# Designing an antibody against a Methanobrevibacter FeoA protein

The target was a FeoA family protein from Methanobrevibacter, one of a group of small proteins associated with ferrous iron uptake. The binding site spanned a helical face, neighboring strands and a short loop.

Target sequence: MKRTLTDAKPGETVKLVKFHDTGNVDLRRHLLGMGFVKGAEITIKKVATLGDPIEMSIKGYDVCLRKEEAENIEIK

The binder was an antibody Fv, with its VH and VL chains each numbered sequentially.

Starting design: VH: QVQLVESGGGVVKPGGSLRVSCVVSGFTFSRSIMHWVRQAPGKGLEWVSSIIGKGAIKNYAESVKGRFTISRDNAKNSLYLQMNSLRAEDTAVYYCARGNMRSVREPWLDPWGQGTLVTVSS VL: QAVVTQPPSVSGAPGQRVIISCTGSGSYIGPGNYVHWYQQLPGTAPKLLIYGNNKRPSGVPDRFSGSKSGTSASLAITGLQAEDEADYYCQSLGEPLVLVFGGGTKLTVL

A model of the two together, with the target as the first chain:
Amino acid sequence: MKRTLTDAKPGETVKLVKFHDTGNVDLRRHLLGMGFVKGAEITIKKVATLGDPIEMSIKGYDVCLRKEEAENIEIK
Amino acid sequence: QVQLVESGGGVVKPGGSLRVSCVVSGFTFSRSIMHWVRQAPGKGLEWVSSIIGKGAIKNYAESVKGRFTISRDNAKNSLYLQMNSLRAEDTAVYYCARGNMRSVREPWLDPWGQGTLVTVSS
Amino acid sequence: QAVVTQPPSVSGAPGQRVIISCTGSGSYIGPGNYVHWYQQLPGTAPKLLIYGNNKRPSGVPDRFSGSKSGTSASLAITGLQAEDEADYYCQSLGEPLVLVFGGGTKLTVL
């Protein structure tokens, strides 16, 4: 039972473990280019009412992800 | 109220250098993605550069790589673009803009500053 | 040549509907990508008009609308008014954080 970024609650700080293999190479490239790398610390700031988008902090800046993007990111 | 005010434009000779600045207020600058976009007279918009965080991630248009450096001073709420080895084709109005997104795949620009004109002329 | 293309110009009479297209490859406008639109009135800075394909920021009239299908996005302006005479730019994303603008469309109100 692996946690994904969608399982983290507002205020929680987690570390990125890996991307799940979904075949979406393009999304992975964009995540990597924005600093979503193995070992990156991510702090969840806000989750919108429907769970989408998820606002977070990574590498000292704020970014949003959609639920479908975040669910492919394994954390610890 | 969010404000972006560019300054530092002027006339410079080919091969010269110039730094343009953007001073911001009304949002948390230190945590925002910022961009430079330029527009040559009578031409369209061209993205120039982006900066994230304390400068850990910077991206440049191919046409300016190696000549332009984006930077920021979060304590002064200021964004900079250092332009070296200037060419005639760098003549443009330079706009700063705040980055927004709902996803890493969906960045857009809002708001924009008023722009500052850089003219590269002999 | 812009990798995302727009017609150089469009025109319409007051009250009419005009459509401005924005076309690119699937890596710029296809599934999973989003198109934004900016209005630039003469002598002014660009202003956000539409974001996320079809969303209007506060203050933008509902006669402006956006859509995306396949590798094409469209800005529709209904009830055309003289003050709509401006340049319109679409914007998408290329490589990570590499923003890509269309070449722009000059709208003339006849």
């Amino acid at each position: 039972m692996k946690r994904t970024l969608t399982d983290a609650k507002p205020g929680e700080t987690v570390k990125l473990v890996k991307f799940h293999d979904t075949g979406n190479v393009d999304l992975r490239r964009h995540l990597l280019g924005m600093g979503f790398v193995k070992g990156a610390e991510i702090t969840i700031k806000k989750v919108a009412t429907l769970g989408d988008p998820i606002e977070m902090s990574i590498k000292g800046y704020d970014v949003c992800l959609r639920k479908e993007e975040a669910e492919n990111i394994e954390i610890k | 109220q969010v404000q972006l005010v560019e300054s530092g434009g002027g006339v410079v000779k080919p091969g010269g250098s110039l730094r343009v600045s953007c001073v911001v207020s009304g949002f948390t600058f230190s945590r925002s993605i910022m961009h430079w976009v330029r527009q040559a007279p009578g031409k369209g918009l061209e993205w120039v550069s982006s900066i994230i965080g304390k400068g850990a991630i910077k991206n440049y248009a191919e046409s300016v790589k190696g000549r332009f450096t984006i930077s920021r001073d979060n304590a002064k709420n200021s964004l900079y673009l250092q332009m070296n080895s200037l060419r005639a084709e760098d003549t443009a109005v330079y706009y700063c803009a705040r980055g927004n997104m709902r996803s890493v795949r969906e960045p857009w620009l809002d708001p924009w500053g008023q722009g500052t004109l850089v003219t590269v002329s002999s | 040549q812009a990798v995302v293309t727009q017609p150089p110009s469009v025109s319409g009479a007051p009250g009419q509907r005009v459509i401005i297209s924005c076309t690119g490859s699937g890596s710029y406008i296809g599934p999973g990508n989003y198109v934004h639109w900016y209005q630039q009135l003469p002598g002014t800075a660009p202003k956000l008009l539409i974001y996320g394909n079809n969303k209007r920021p506060s203050g933008v009239p509902d006669r402006f609308s956006g859509s995306k299908s396949g590798t094409s996005a469209s800005l529709a302006i209904t009830g055309l008014q003289a003050e709509d005479e401006a340049d319109y730019y679409c914007q998408s994303l290329g490589e990570p954080l590499v923003l890509v603008f269309g070449g722009g469309t000059k709208l003339t109100v006849l």

Every structure and binding effect here is a computed best guess, and none was measured. In each round, a script made one or two swaps in the best design so far, the current lead.

## Round 1: VH V to M at position 104

The predicted outcome was a loss of affinity. VH V104, in CDR-H3, nestled against target H30, L31, M34 and L65. Methionine kept those contacts and added target F36 and a backbone hydrogen bond to E69, while VH R105 lost touch with target L27. The longer side chain may have fitted this hydrophobic patch less comfortably.

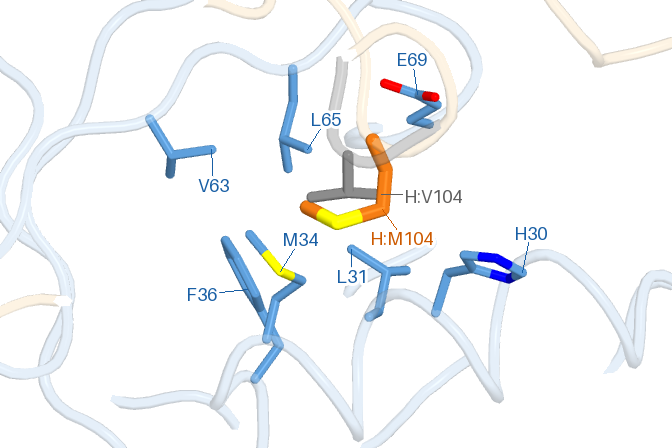
VH V to M at position 104, with the old side chain gray, the new one orange and target residues, including H30, M34 and F36, blue. The close-ups each come from a single predicted structure, whose polar contacts are dashed; the text follows the consensus of the predictions, so the two can differ.

## Round 2: VH V to E at position 104 and E to D at position 106

Given these swaps, the antibody was expected to bind far worse. It had no reliable modelled position on the target. Burying a charge in valine's greasy patch would be costly, and shortening VH E106 could have disturbed its salt bridge to target R66, but neither swap was tested alone.

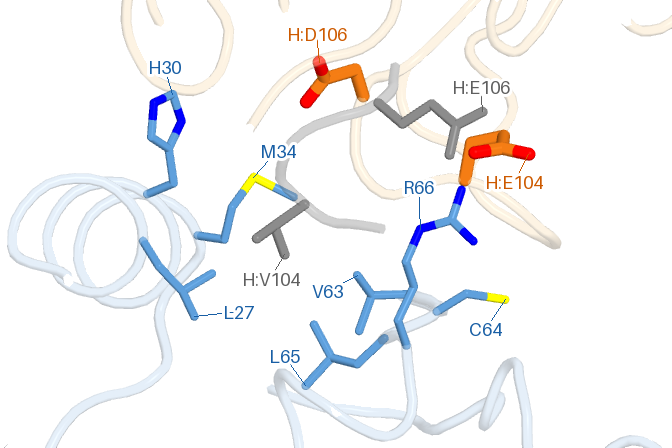
VH V to E at position 104 and E to D at position 106, overlaid on the earlier pose near target H30, M34 and R66.

## Round 3: VH G to H at position 53 and V to A at position 104

Against the current lead, this variant was predicted to bind far more weakly. It could not be placed with confidence. VH G53, in CDR-H2, had only grazed target K59 and Y61. Histidine might have crowded that spot, while alanine might have left valine's patch underfilled.

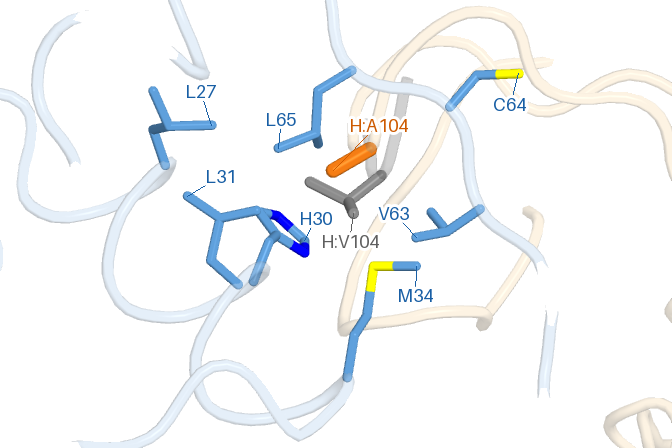
VH V to A at position 104, near target H30, L31, M34 and L65.

## Round 4: VH G to Y at position 53 and VL E to L at position 95

With this pair, computed binding went down. The tyrosine merely brushed target K59. In CDR-L3, leucine replaced a salt bridge to target R29 with simple packing, and VL P96 also settled against that arginine. Losing the charge pair was one plausible cost, though the tyrosine could have contributed.

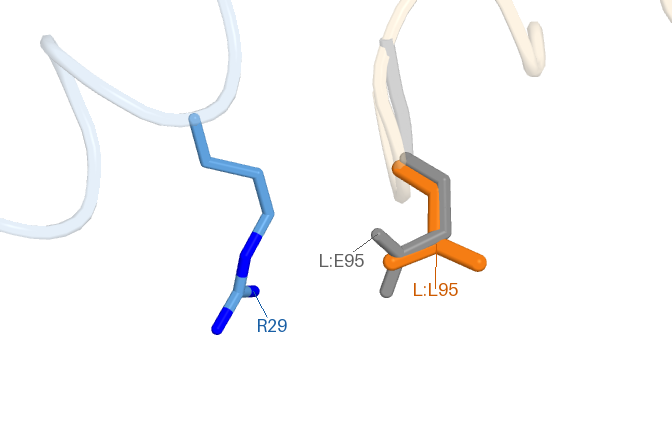
VL E to L at position 95, beside target R29.

## Round 5: VH K to D at position 54

Taken alone, this swap was predicted to tighten binding, and the variant became the current lead. The CDR-H2 lysine had made no steady contact. Aspartate rested against target K59, and their backbones formed a hydrogen bond. Replacing a positive charge with a negative one probably let the loop approach that lysine.

Elsewhere, VH I52 shifted from target M34 to K59, VH R102 gained a backbone hydrogen bond with target C64, and VH R31 lost one with target D62.

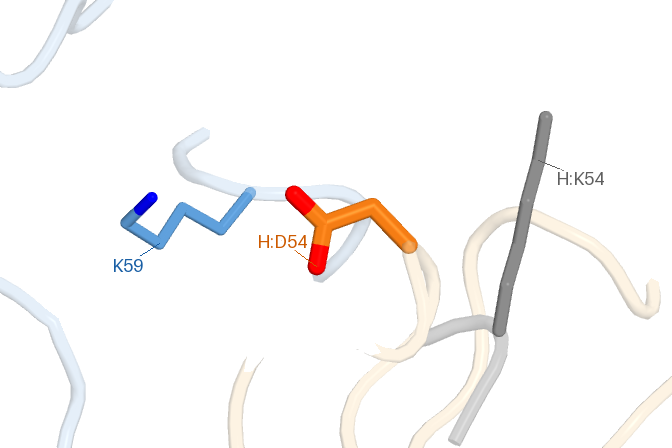
VH K to D at position 54, beside target K59.

## Round 6: VH M to F at position 101 and S to E at position 103

In this variant, the modelled interaction was roughly preserved, and the current lead stayed. Phenylalanine touched target M34 and V63, just as methionine had. Serine had skimmed target V63 and C64, whereas glutamate formed a salt bridge with R66. Either both swaps mattered little or their effects cancelled.

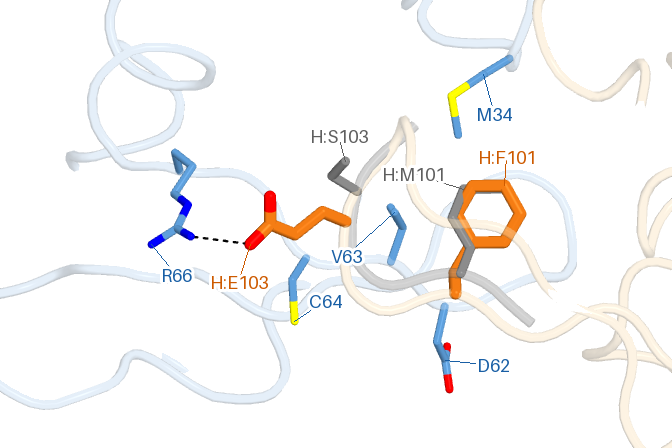
VH M to F at position 101 and S to E at position 103, near target M34, V63 and R66.

## Round 7: VH I to Y at position 52

The prediction was a large loss of affinity. Isoleucine had lain against target K59 and Y61, while tyrosine lay against M34 and Y61. VH D54 lost its hold on target K59, and VH R102 lost its backbone bond with target C64. The bulky ring seemed to undo the arrangement from round 5, despite new polar contacts in CDR-H3.

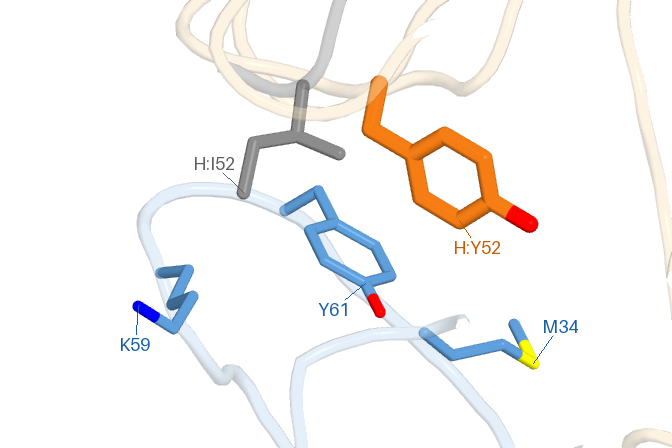
VH I to Y at position 52, among target M34, K59 and Y61.

## Round 8: VH D to Y at position 54 and R to F at position 105

With these two rings, the antibody was expected to bind worse. Tyrosine leaned on target G60, giving up aspartate's contacts with K59. Phenylalanine kept arginine's packing against target D26 and H30 and added L27, but could not keep the salt bridge to D26. Either loss could have mattered.

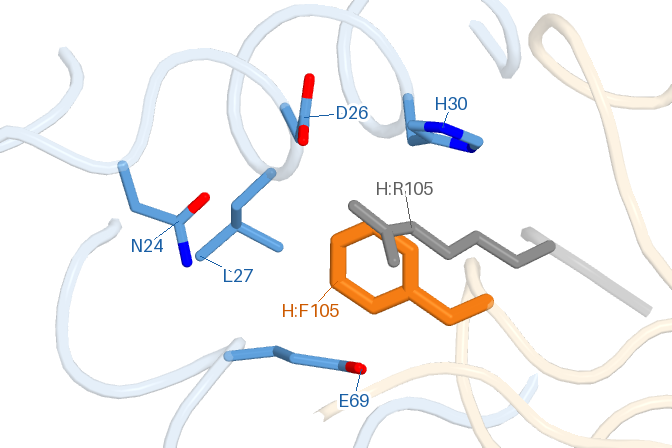
VH R to F at position 105, near target D26, L27 and H30.

## Round 9: VH R to F at position 105

Compared with the current lead, this single swap gave weaker predicted binding. Phenylalanine sat against target L27 and H30, with no contact to D26. This suggested that a positive side chain suited the helix's acidic end better than an aromatic one.

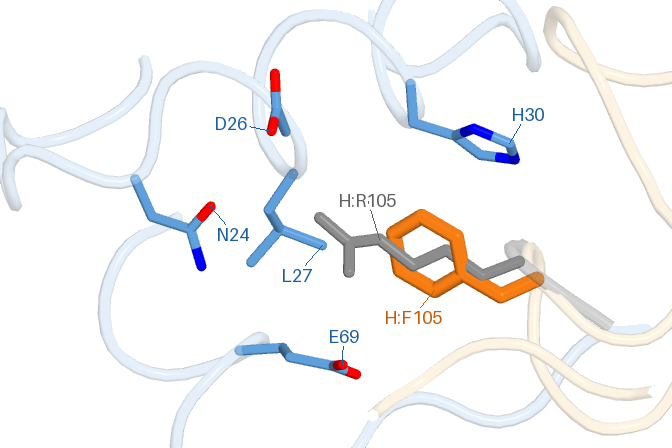
VH R to F at position 105, with target N24, D26, L27, H30 and E69.

## Round 10: VH S to N at position 32 and A to S at position 56

Computed binding went up, and both swaps joined VH D54 in the current lead. In CDR-H1, asparagine kept serine's backbone hydrogen bond with target G60. In CDR-H2, the new serine only grazed target K59, as alanine had. The contacts did not explain the gain or reveal which swap produced it.

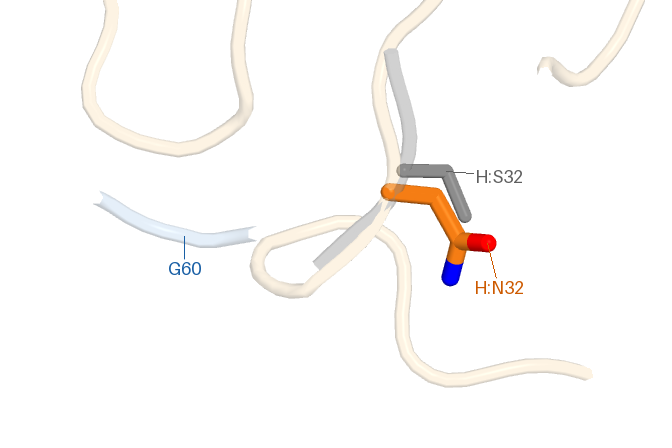
VH S to N at position 32, beside target G60.

## Round 11: VH D to Q at position 54 and M to F at position 101

Taken together, these swaps were predicted to bind the target far less tightly. Phenylalanine again kept the contacts with target M34 and V63. Glutamine touched target G60 in place of K59, and the backbone bonds from VH N32 and G53 to target G60 disappeared. Since phenylalanine had been tolerated in round 6, losing aspartate was the likelier cause, though it was not isolated.

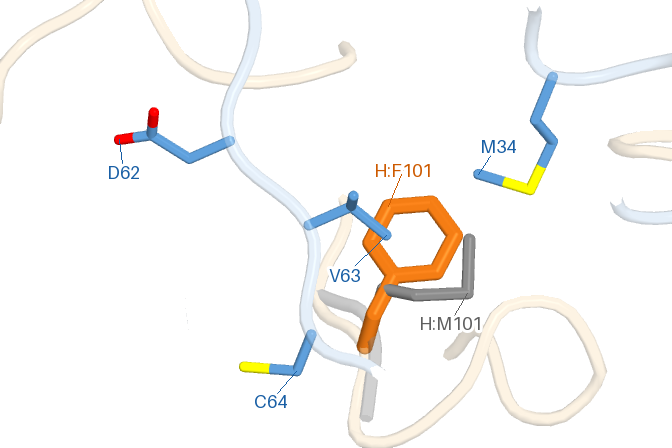
VH M to F at position 101, with the old binder overlaid on the new pose near target M34 and V63.

## Round 12: VH G to A at position 53 and VL L to G at position 93

In this variant, the modelled interaction was weakened. Alanine pressed against target G60 and Y61 but lacked glycine's backbone bond to G60, and VH N32 lost its bond there too. The VL swap removed a faint contact with target H30 and may have loosened CDR-L3. The cost could have come from either chain.

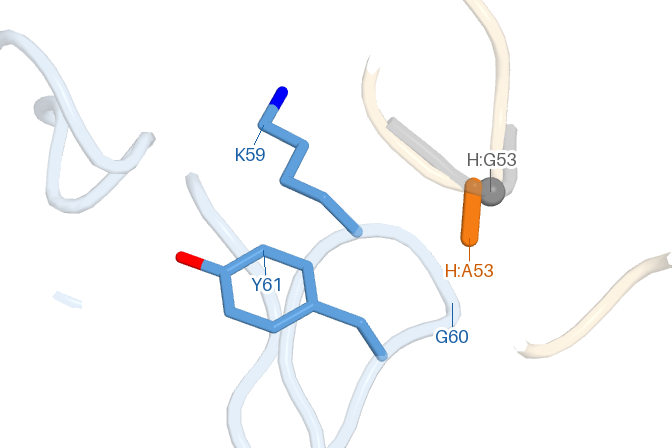
VH G to A at position 53, near target K59, G60 and Y61.

## Round 13: VH S to G at position 103

The predicted result was lower affinity. Serine had hardly touched the target, while glycine took over the backbone bond to target C64 from VH R102. VH V104 gained contacts with target L27 and E69 but lost its hydrogen bond to H30. Glycine's flexibility may have made the loop more costly to hold in place.

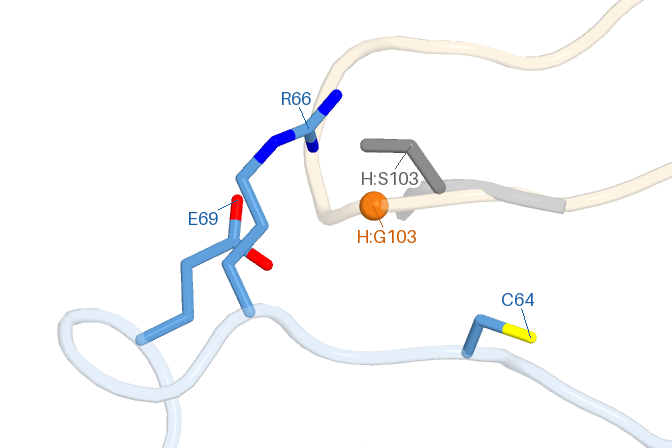
VH S to G at position 103, near target C64, R66 and E69.

## Round 14: VL P to K at position 96 and L to M at position 97

Given this pair, the antibody was expected to bind far worse. Proline had covered target H30, G33 and M34, with leucine also touching M34. Lysine found no steady partner, and methionine took over all three contacts. Meanwhile, VH lost backbone bonds to target G60 and C64. The rigid proline may have helped seat the whole antibody, although the two swaps were not separated.

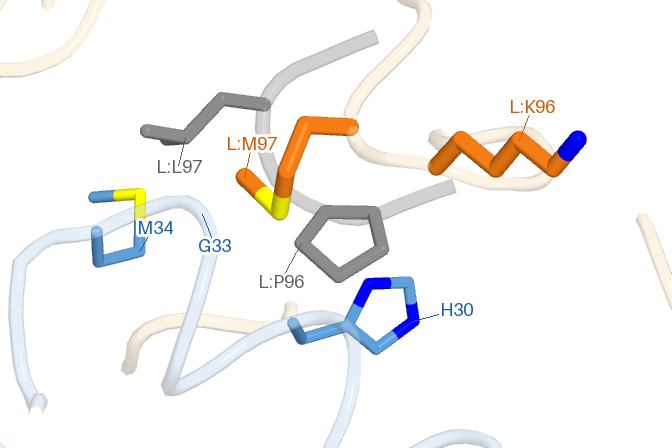
VL P to K at position 96 and L to M at position 97, with the old binder overlaid on the new pose near target H30, G33 and M34.

## Round 15: VH I to D at position 52

Next to the current lead, this variant was predicted to bind far more weakly. No dependable bound arrangement emerged. Isoleucine had packed against target K59 and Y61, and a short, charged side chain probably could not replace that nonpolar surface, even with a lysine nearby.

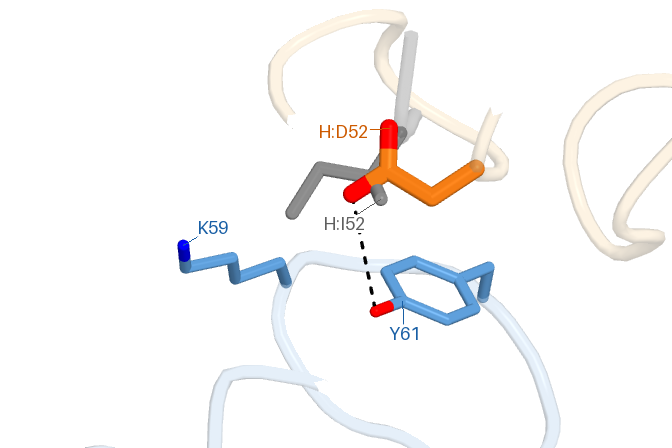
VH I to D at position 52, near target K59 and Y61.

## Round 16: VH G to S at position 53

Computed binding stayed about the same, so the current lead was kept. Serine rested on target G60 without glycine's backbone bond. VH N32 also lost its bond to that residue, but VH R31 gained one, which perhaps compensated.

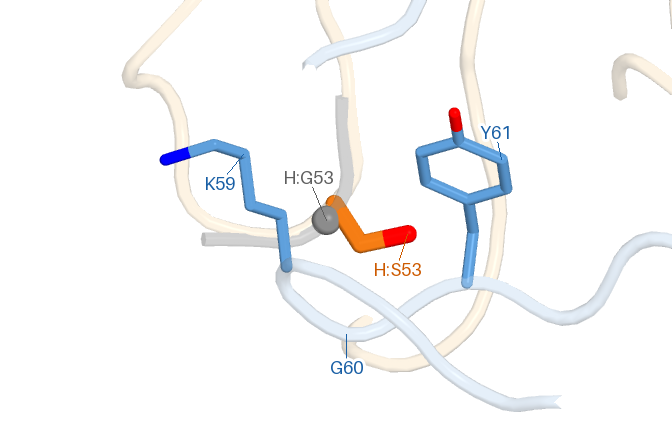
VH G to S at position 53, beside target K59, G60 and Y61.

## The final design

The best design came from round 10 and was predicted to bind far better than the start, with a confidently modelled interface. It carried three VH swaps: S to N at position 32, K to D at position 54 and A to S at position 56.

Final design: VH: QVQLVESGGGVVKPGGSLRVSCVVSGFTFSRNIMHWVRQAPGKGLEWVSSIIGDGSIKNYAESVKGRFTISRDNAKNSLYLQMNSLRAEDTAVYYCARGNMRSVREPWLDPWGQGTLVTVSS VL: QAVVTQPPSVSGAPGQRVIISCTGSGSYIGPGNYVHWYQQLPGTAPKLLIYGNNKRPSGVPDRFSGSKSGTSASLAITGLQAEDEADYYCQSLGEPLVLVFGGGTKLTVL

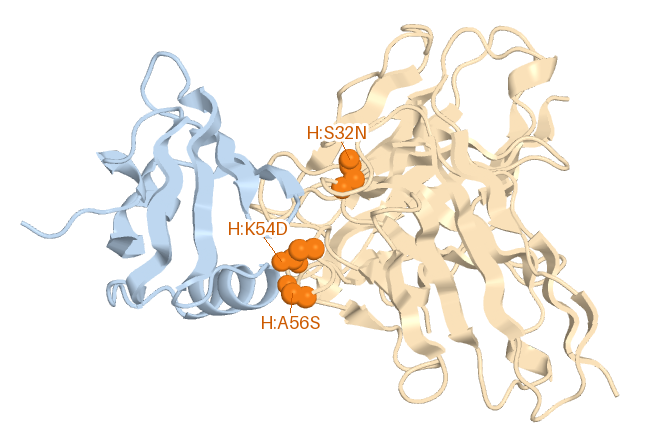
The final complex, with the target pale blue, the binder pale orange and the side chains that differ from the start as orange spheres.

## What this target wanted from a binder

Around target K59, G60 and Y61, the predictions favored a close approach, with backbone hydrogen bonds from VH N32, G53 and D54. Aspartate was the best residue tried at VH position 54, and VH N32 and S56 helped as a pair. VH position 52 suited a medium hydrophobic side chain, with isoleucine far ahead of tyrosine or aspartate, while position 53 accepted glycine or serine.

On the hydrophobic surface around target M34, the predictions favored compact valine at VH position 104, a nonpolar residue at VH position 101, and the VL P96 and L97 pair. At the edges, VH R31 and R102 paired with target D62 and E55, respectively. Arginine also beat phenylalanine at VH position 105, although its salt bridge was absent from the final model.

The predictions argued against glycine at VH position 103, against resizing or charging VH I52 or V104, and against replacing the VL pair. Designs that gained new contacts often fared worse when they disturbed existing ones.